Scientist: The antibody Fv covers an exposed strand and a neighbouring helical patch on a NIL domain-containing protein from an Armatimonadota bacterium.

The target is: MRTISELYTLSFSQAMYDTPLVTPLAKRFRLEVVIRRAMLSDAGGTMEVRLTGSPEEIGRAIADLSTTGVNVVGPVADTINETNDGEPRPAYIGRGT

The starting Fv is: VH: QVQLVQSGAEVKKPGSSVKVSCKASGGTFNSFAISWVRQAPGQGLEWMGWIVPLLGYINYAQKFQGRVIITADESSNTAYMELNSLKSEDTAVYYCAKIRGQVSFDDGEGANFALDIWGQGTMVTVSS VL: DIVLTQTPLSLPVSLGDQASISCRSSQSLVHSDGNTQLHWYLQKPGQSPKLLIYKASNRASGVPDRFSGSGSGTDFTLKISRVEAEDLGVYFCSQFLLLSSFTFGAGTKLELK

Modelled complex:
């Protein structure tokens, strides 16, 4: 089936720190999840995640995040700063757990 | 102030596994990044990997990919490093360490990953 | 991998001497935010490493002002203006720029003549 890759910005408050945000995405949906950017502070955090999978699975994952109180913006434009390889570095979310 | 306390020394046989714990007190454990670094007797420092517990975000050094498993348990504020298929050259002191600043990274580059708080170290001896 | 080359590997000194330790990187350590991701550690005998300098030139909390770091790009220097007995040990430079490829220099042992 068709596989696409989309970039989303997630924002959340510190109240979300006791709730897993990213591990459930990789476990519950047929998606590859790569965290491109993250900034965590005492007040909350932001991150950009690249979701790769069917459009239907991405849509379900975004809906799920939105119901948990995460602010979701996207898909966002991907900047053209990538090297000759053209790939961001992969993240190994949940694989070693 | 943040403190990291590691599990005690271990003696292991070749081919077995070891799991070292690193319990944090103070601070906001879930937003930490925790690195594992080892030092063979009389040798320098060797980075093994790191985890951000909140994100479940893990990076492993290429040398250890496939043999190391880094995990975290947020409910106990404890990070773990498990090393499998032990060999005599894995004899070392294993350290956990916390980054100085708040987690910040972009496109595979880290911004605040200097290690300011170190555990006391765990000696792992691999001998037949 | 980014290779860090420290010189010298052993630095014999007398107390009160100025000491200078070099670290050279195989590639630029400048992050896209403009900061340099080169850090210095001291490991005293029987102890865990301790952070001295982060981001090339910033002293960590509690580090005396006789320690200073400098350099940019690929060439870095740690200086101790007046060596004290508590400064003896092994100094490591490190780069924590590439998230999957953190590395350390081989170390410089600062020891009495």
């Amino acid at each position: 089936m068709r596989t696409i890759s989309e970039l989303y910005t997630l924002s959340f408050s510190q109240a979300m720190y006791d709730t897993p945000l990213v591990t459930p995405l990789a476990k519950r949906f047929r998606l590859e999840v790569v965290i491109r950017r993250a900034m965590l502070s005492d007040a909350g955090g932001t991150m950009e995640v690249r979701l790769t999978g069917s459009p239907e699975e991405i849509g379900r994952a975004i809906a799920d995040l939105s119901t948990t109180g995460v602010n979701v913006v996207g898909p966002v434009a991907d900047t053209i700063n990538e090297t000759n390889d053209g790939e961001p570095r992969p993240a190994y979310i949940g694989r070693g757990t | 102030q943040v403190q990291l306390v590691q599990s005690g020394a271990e003696v292991k046989k070749p081919g077995s596994s070891v799991k070292v714990s690193c319990k944090a007190s103070g601070g906001t454990f879930n937003s930490f990044a925790i690195s594992w670094v080892r030092q063979a007797p009389g040798q320098g420092l060797e980075w093994m990997g790191w985890i951000v517990p909140l994100l479940g975000y893990i990076n492993y050094a290429q040398k250890f990919q496939g043999r190391v498993i880094i995990t975290a348990d947020e409910s106990s504020n404890t990070a773990y490093m498990e090393l499998n298929s032990l060999k005599s050259e894995d004899t070392a002191v294993y350290y956990c360490a916390k980054i100085r600043g708040q987690v910040s990274f972009d496109d595979g580059e880290g911004a605040n990953f200097a290690l300011d708080i170190w555990g006391q170290g765990t000696m792992v001896t691999v001998s037949s | 991998d980014i290779v860090l080359t420290q010189t010298p590997l052993s630095l014999p000194v007398s107390l009160g001497d100025q000491a200078s330790i070099s670290c050279r990187s195989s590639q630029s350590l400048v992050h896209s935010d403009g900061n340099t991701q080169l850090h210095w550690y001291l490991q005293k005998p029987g102890q865990s490493p301790k952070l001295l300098i982060y981001k090339a030139s910033n002293r960590a909390s509690g580090v005396p002002d006789r320690f200073s770091g400098s350099g940019s790009g690929t060439d870095f220097t740690l200086k101790i203006s007046r060596v004290e007995a508590e400064d003896l040990g092994v100094y490591f430079c490190s780069q924590f720029l590439l998230l999957s490829s953190f590395t350390f220099g081989a170390g410089t042992k600062l020891e009495l003549k």

What holds them together?

Colleague: Every structure and binding effect here is computed, and none is measured. Numbering is sequential along each chain; binder residues are labelled heavy or light, and the others are the target's. Heavy CDR-H3 pairs its backbone with the strand from Arg36 to Leu40, while CDR-H1 and CDR-H2 rest around Tyr17 and Leu40. The best design so far is the parent.

Scientist: Take heavy serine 31 to arginine, valine 52 to alanine, tyrosine 57 to phenylalanine and aspartate 106 to tyrosine. The originals respectively touch Tyr17 and Leu40, graze Leu40, contact Ile35 and Ala91, and salt-bridge Arg37. Would this mutant bind less well than the parent?

Colleague: Yes, far less well in the prediction. No reliable pose emerges, though losing the salt bridge may contribute.

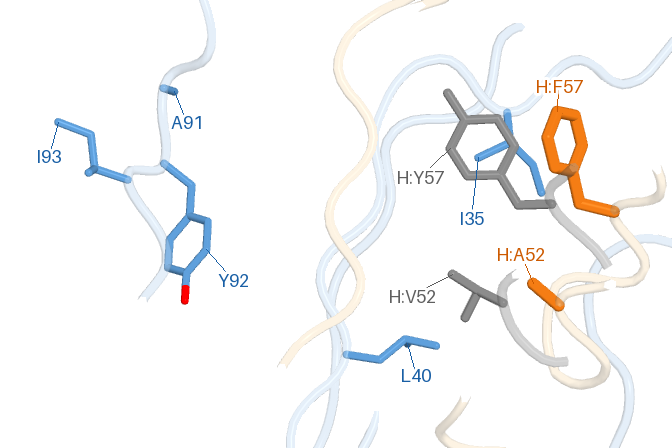
Heavy tyrosine 57 to phenylalanine and valine 52 to alanine near Ile35 and Leu40, with old side chains gray, new ones orange and target residues blue. Throughout, dashed lines are the polar contacts of just the one model drawn; the text goes by what most predictions agree on, which may be fewer bonds.

Scientist: Heavy Phe105 lies along Ile35 to Ala38; light Ser100 has no steady contact. Which way do heavy phenylalanine 105 to tyrosine and light serine 100 to tryptophan push binding?

Colleague: Sharply downward, as predicted. The placement is uncertain, so contacts cannot explain it.

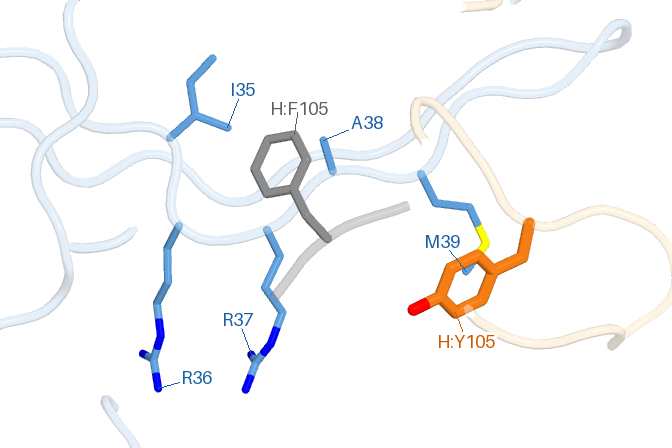
Heavy phenylalanine 105 to tyrosine, overlaid on the parent's pose beside Ile35 to Met39.

Scientist: Heavy Ser31 and Leu54 both touch Tyr17 and Leu40. After heavy serine 31 to asparagine and leucine 54 to phenylalanine, how does binding compare?

Colleague: It is predicted to be better, making this the parent. Heavy Asn31 keeps those contacts, while heavy Phe54 adds Phe12, Met16 and Leu21. The ring probably fills this hydrophobic pocket more fully, though neither replacement is isolated.

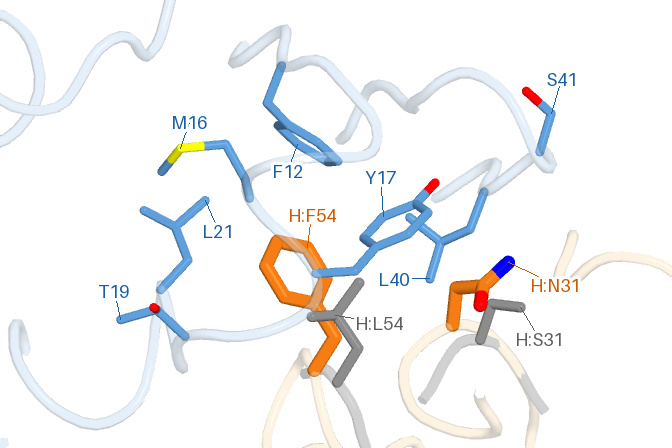
Heavy leucine 54 to phenylalanine and serine 31 to asparagine near Phe12, Tyr17 and Leu40.

Scientist: Heavy Val103 packs against Leu40 and pairs with its backbone. Would heavy valine 103 to leucine, with the pocket's phenylalanine 54 to leucine, weaken binding?

Colleague: Yes, greatly, by the prediction, and no dependable pose remains. Heavy Leu54 docks in the starting design, so the lost ring may not be the whole explanation.

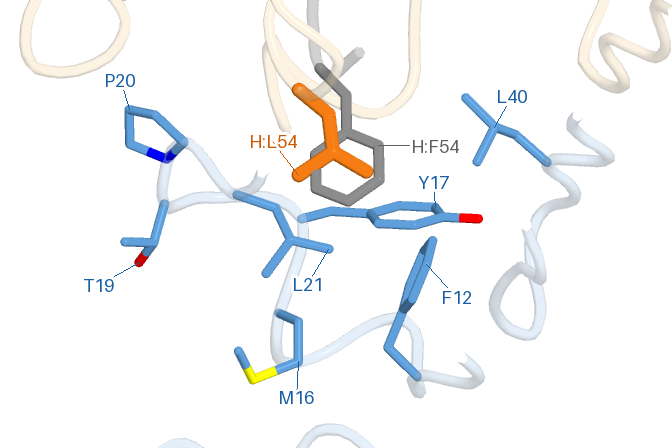
Heavy phenylalanine 54 to leucine near Phe12, Tyr17 and Leu21.

Scientist: Where do heavy phenylalanine 105 to histidine and glycine 108 to serine send binding? The ring touches Ile35, Arg37 and Ala38; the glycine has no regular partner.

Colleague: Predicted binding falls steeply, without a trustworthy pose. Heavy 105 may dislike polar rings, but both such mutants carry another replacement.

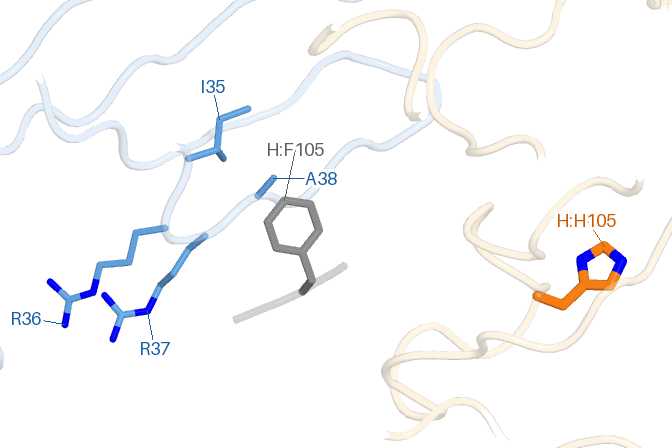
Heavy phenylalanine 105 to histidine, overlaid on the parent's pose beside Ile35 to Ala38.

Scientist: Heavy Asn30 hydrogen-bonds to Tyr17's backbone, and heavy Asn31 touches Tyr17 and Leu40. How does binding compare with both changed to glutamine, plus heavy phenylalanine 54 to valine in the pocket and the free glycine 108 to lysine?

Colleague: It is predicted to be far worse. Both glutamines disengage, valine reaches only Tyr17, and lysine approaches Arg36. Lost packing and charge repulsion probably combine.

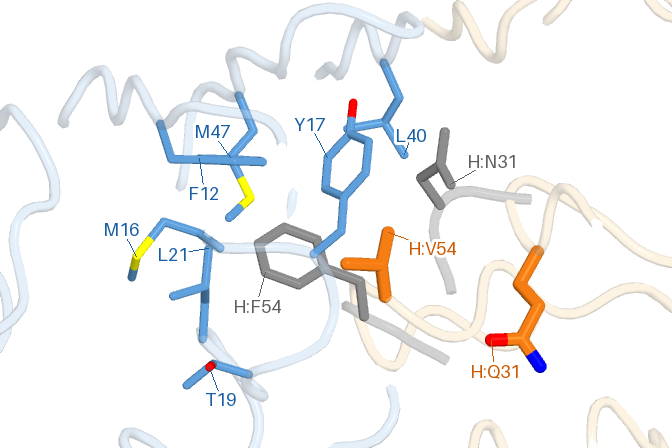
Heavy phenylalanine 54 to valine and asparagine 31 to glutamine near Tyr17, Leu21 and Leu40.

Scientist: Consider heavy threonine 28 to proline, phenylalanine 32 to lysine, phenylalanine 105 to isoleucine and aspartate 107 to isoleucine. The originals respectively sit free, graze Asp42, lie along the strand and salt-bridge Arg36. Would binding suffer?

Colleague: No, predicted binding improves, and this becomes the parent. In a shifted pose, heavy Lys32 salt-bridges Asp42, and heavy Asn31 hydrogen-bonds to Asp42 and Ser41's backbone. The isoleucines keep the backbone bonds to Ala38 and Arg36. The new polar contacts, and isoleucine's preference for strands, may outweigh the lost salt bridge and ring packing.

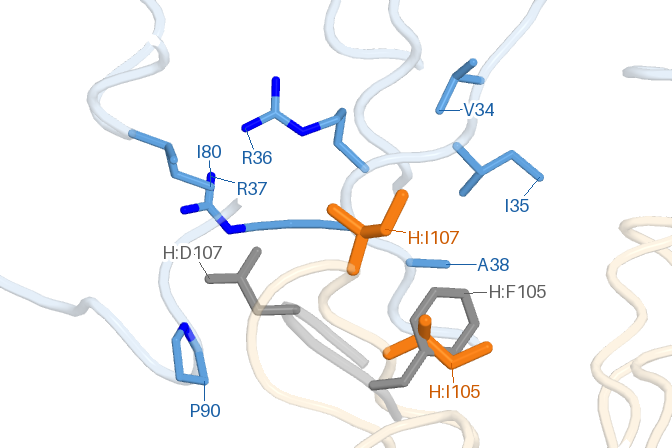
Heavy aspartate 107 and phenylalanine 105, each to isoleucine, beside Ile35 to Ala38.

Scientist: Heavy Lys32 and Asp106 pair with Asp42 and Arg37. Which way does binding move with heavy lysine 32 to tyrosine and aspartate 106 to glutamine, plus light histidine 31 to phenylalanine and serine 32 to tyrosine, both lacking steady contacts?

Colleague: Far downward in the prediction, with no credible pose. Removing both salt bridges is a plausible cause.

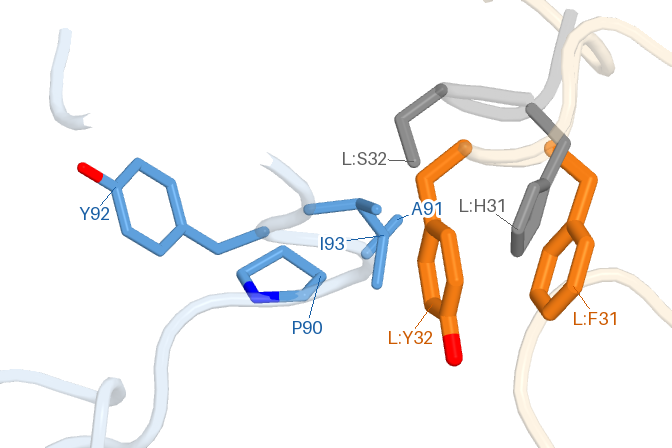
Light serine 32 to tyrosine and histidine 31 to phenylalanine, overlaid on the parent's pose near Pro90 to Ile93.

Scientist: How does binding compare after heavy asparagine 30 to arginine, asparagine 31 to glutamine, phenylalanine 54 to valine and aspartate 106 to leucine? The originals engage Tyr17's backbone, Ser41 and Asp42, the pocket, and Arg37.

Colleague: It is expected to be much worse. The pose shifts and arginine finds Asp18, but that apparently cannot repay a largely emptied pocket and the lost Arg37 pairing.

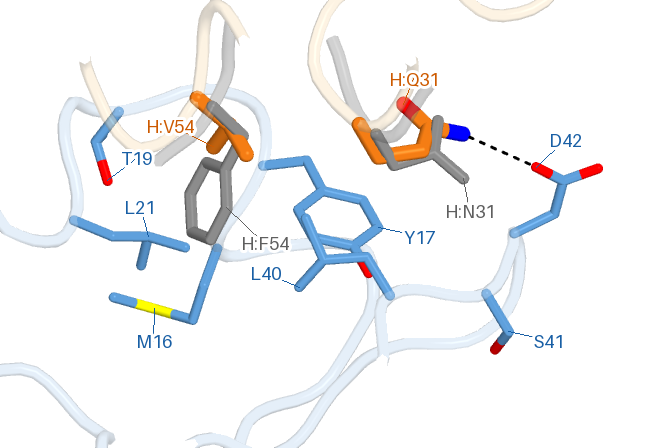
Heavy phenylalanine 54 to valine and asparagine 31 to glutamine near Tyr17, Leu40 and Asp42.

Scientist: Heavy Gln102 touches Ser41, heavy Ser104 grazes Ala38 and Met39, and heavy Gly56 and Gly108 sit free. Would both glycines to aspartate, glutamine 102 to proline and serine 104 to threonine weaken binding?

Colleague: No, it is predicted to strengthen, so this mutant becomes the parent. The pose adjusts, heavy Asp108 salt-bridges Arg36 and Arg89, and heavy Pro102 adds Met39. The other replacements only brush the target. Charge matching probably helps, consistent with lysine's unfavorable position there earlier.

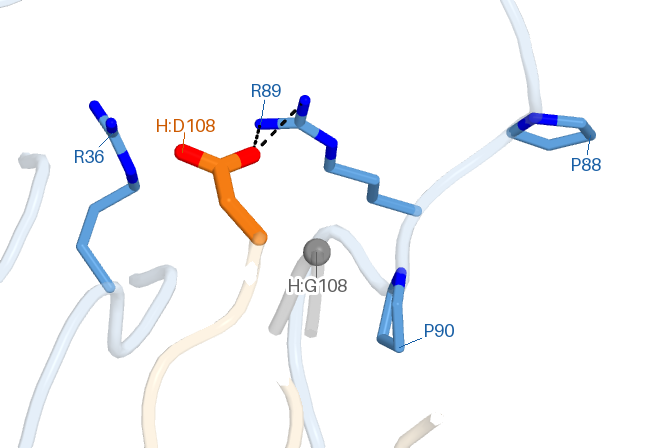
Heavy glycine 108 to aspartate near Arg36 and Arg89.

Scientist: Where do heavy leucine 55 to valine, aspartate 56 to alanine, tyrosine 57 to arginine and isoleucine 58 to asparagine push binding? Leucine touches Ile35, Leu40 and Met47, and tyrosine touches Ile35 and Ile93; the others contribute little contact.

Colleague: Steeply downward, the prediction says. In a shifted pose, valine retains only Ile35, and arginine trades packing for a bond to Ile35's backbone. This patch seems to need hydrophobic coverage.

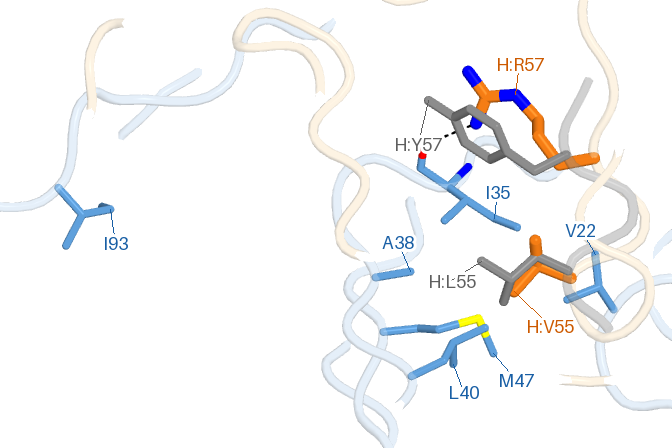
Heavy leucine 55 to valine and tyrosine 57 to arginine near Ile35, Met47 and Ile93.

Scientist: How does binding compare after heavy lysine 32 to tyrosine and phenylalanine 54 to valine, at the Asp42 salt bridge and the pocket?

Colleague: It is computed to be far worse. Tyrosine finds no steady partner, and valine touches just Tyr17 and Leu40. Either loss could matter.

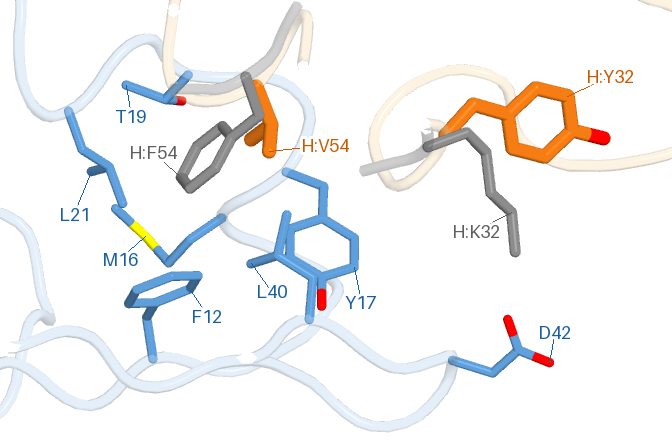
Heavy phenylalanine 54 to valine and lysine 32 to tyrosine near Tyr17, Leu40 and Asp42.

Scientist: Heavy Asn31 bonds to Ser41 and Asp42; heavy Ile107 bonds to Arg36's backbone and touches Arg89. Would heavy asparagine 31 to serine with isoleucine 107 to proline bind less well?

Colleague: No, about as well in the prediction, and the parent stays. Those bonds disappear, as does heavy Asp108's bridge to Arg36, but packing against Tyr17, Leu40 and Arg36 persists. The lost bonds seem dispensable here.

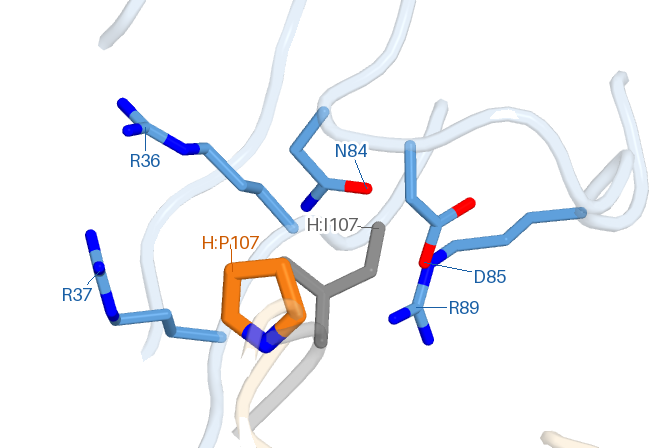
Heavy isoleucine 107 to proline near Arg36 and Arg89, with the parent overlaid on the new pose.

Scientist: Which way does binding go with heavy valine 103 to tyrosine, aspartate 106 to glutamine, isoleucine 107 to phenylalanine and aspartate 108 to leucine? The originals hold Leu40 and the arginines at target positions 36, 37 and 89.

Colleague: Downward, as modelled. Tyrosine still holds Leu40, glutamine hydrogen-bonds to Arg37, and phenylalanine moves to Ile80 and Arg89. The loop's salt bridges are gone, which probably costs more than the new contacts return.

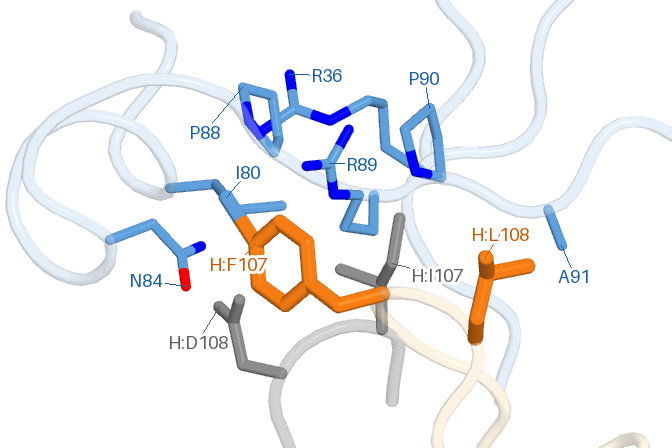
Heavy isoleucine 107 to phenylalanine and aspartate 108 to leucine near Arg36, Ile80 and Arg89.

Scientist: How does binding compare after heavy asparagine 31 to serine, phenylalanine 54 to glutamate, proline 102 to glutamate and aspartate 106 to glycine? The originals engage Ser41 and Asp42, the pocket, Met39 and Ser41, and Arg37.

Colleague: It is predicted to be much worse. The pose moves, heavy Glu54 touches only Tyr17, and the Arg37 bridge disappears. A charge probably suits the hydrophobic pocket poorly.

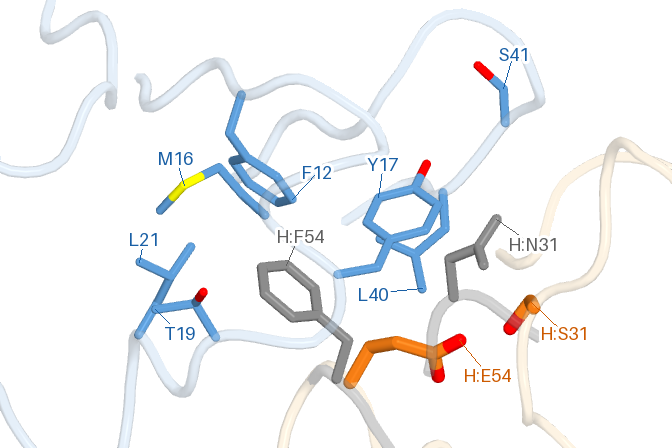
Heavy phenylalanine 54 to glutamate and asparagine 31 to serine near Phe12, Tyr17 and Leu40.

Scientist: Would heavy asparagine 31 to methionine, phenylalanine 54 to tyrosine, isoleucine 105 to valine and aspartate 106 to glycine bind less well? The isoleucine bonds to Ala38's backbone; the others hold the partners just described.

Colleague: Yes, far less well by prediction. Tyrosine keeps most pocket contacts and bonds to the backbones of Met16 and Thr19, so it may not be responsible. The pose shifts, and the lost bridges to Arg36 and Arg37 could explain the drop.

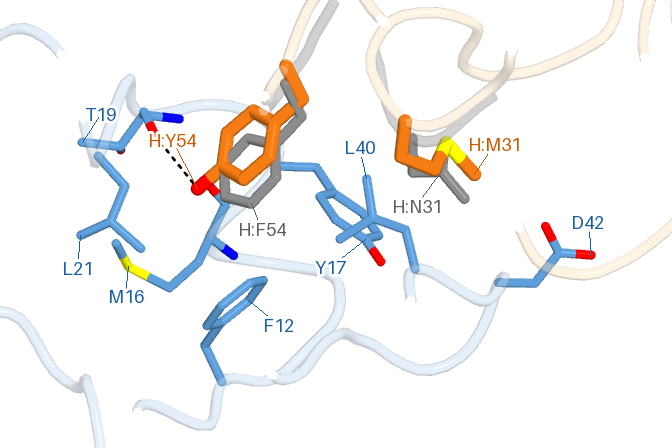
Heavy phenylalanine 54 to tyrosine and asparagine 31 to methionine near Met16, Thr19 and Leu40.

Scientist: Where does binding go with heavy asparagine 31, phenylalanine 54 and isoleucine 107 each to methionine, plus tyrosine 57 to phenylalanine? These engage Ser41 and Asp42, the pocket, Arg36 and Arg89, and Ile35 and Ile93.

Colleague: Far downward in the prediction. The pose shifts, heavy Met54 misses Met16 and Leu40, heavy Met31 only grazes Tyr17, and heavy Phe57 disengages. Thinner packing is the likely cause.

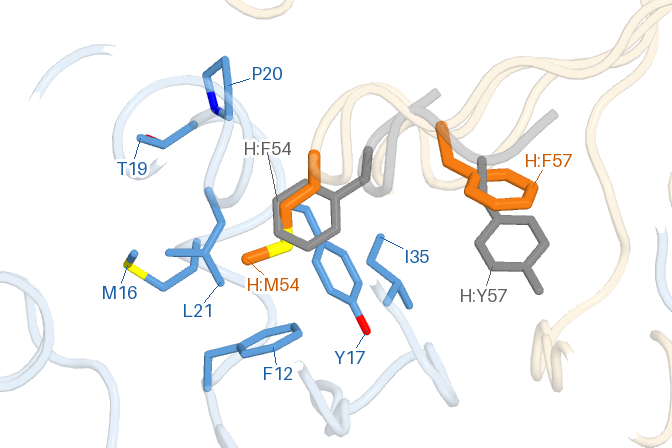
Heavy phenylalanine 54 to methionine and tyrosine 57 to phenylalanine near Phe12, Leu21 and Ile35.

Scientist: How does binding compare after heavy lysine 32 to phenylalanine, phenylalanine 54 to leucine, aspartate 56 to glycine and isoleucine 107 to glutamate? The originals pair with Asp42, fill the pocket, graze Thr23 and Ile93, and hold Arg36 and Arg89.

Colleague: It is predicted to be far worse. In a shifted pose, leucine reaches only Tyr17 and Leu40, and the bridges to Asp42 and Arg36 vanish. Glutamate merely grazes Arg36, suggesting that an acid needs the right placement.

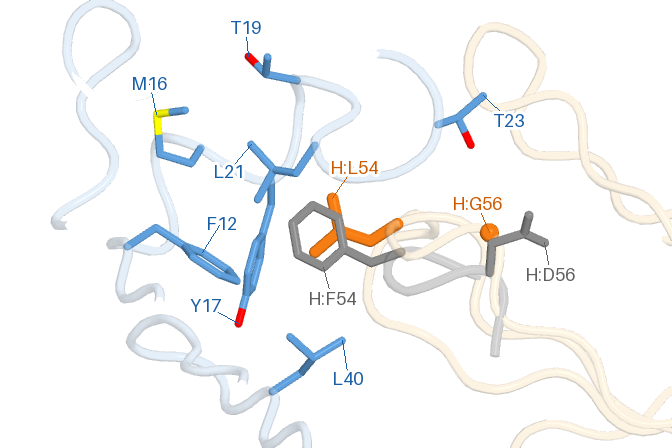
Heavy phenylalanine 54 to leucine and aspartate 56 to glycine near Tyr17, Thr23 and Leu40.

Scientist: Which design is best overall?

Colleague: The parent carrying heavy Pro28, Asn31, Lys32, Phe54, Asp56, Pro102, Thr104, Ile105, Ile107 and Asp108. It has a confidently modelled interface and far better predicted binding than the start.

Its sequence is: VH: QVQLVQSGAEVKKPGSSVKVSCKASGGPFNNKAISWVRQAPGQGLEWMGWIVPFLDYINYAQKFQGRVIITADESSNTAYMELNSLKSEDTAVYYCAKIRGPVTIDIDEGANFALDIWGQGTMVTVSS VL: DIVLTQTPLSLPVSLGDQASISCRSSQSLVHSDGNTQLHWYLQKPGQSPKLLIYKASNRASGVPDRFSGSGSGTDFTLKISRVEAEDLGVYFCSQFLLLSSFTFGAGTKLELK

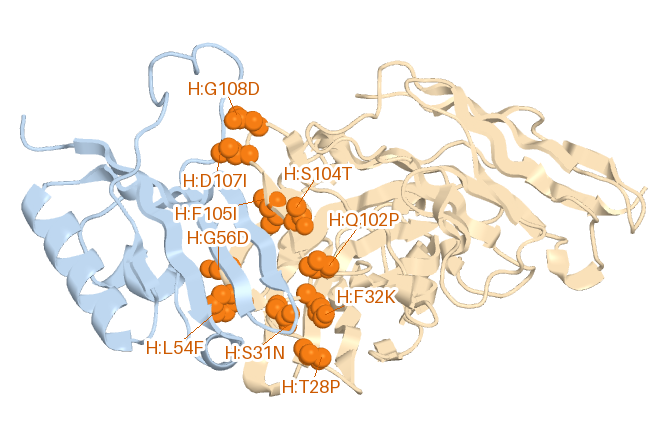
The final complex, with the target pale blue, the binder pale orange and changed side chains as orange spheres.

Scientist: What does this target want from a binder?

Colleague: The predictions favor phenylalanine at heavy 54 in the pocket of Phe12, Met16, Tyr17, Leu21 and Leu40, with heavy Leu55 and Tyr57 covering Ile35. They favor backbone pairing with the strand through heavy Val103 and Ile105, and matched charges: heavy Lys32 against Asp42, heavy Asp106 against Arg37, and heavy Asp108 near Arg36 and Arg89. Heavy 31 and 107 allow some variation.

They disfavor smaller or charged residues at heavy 54, polar rings at heavy 105, a positive charge at heavy 108, and neutral replacements at heavy 32 or 106. Because replacements always come in groups, each preference remains an inference.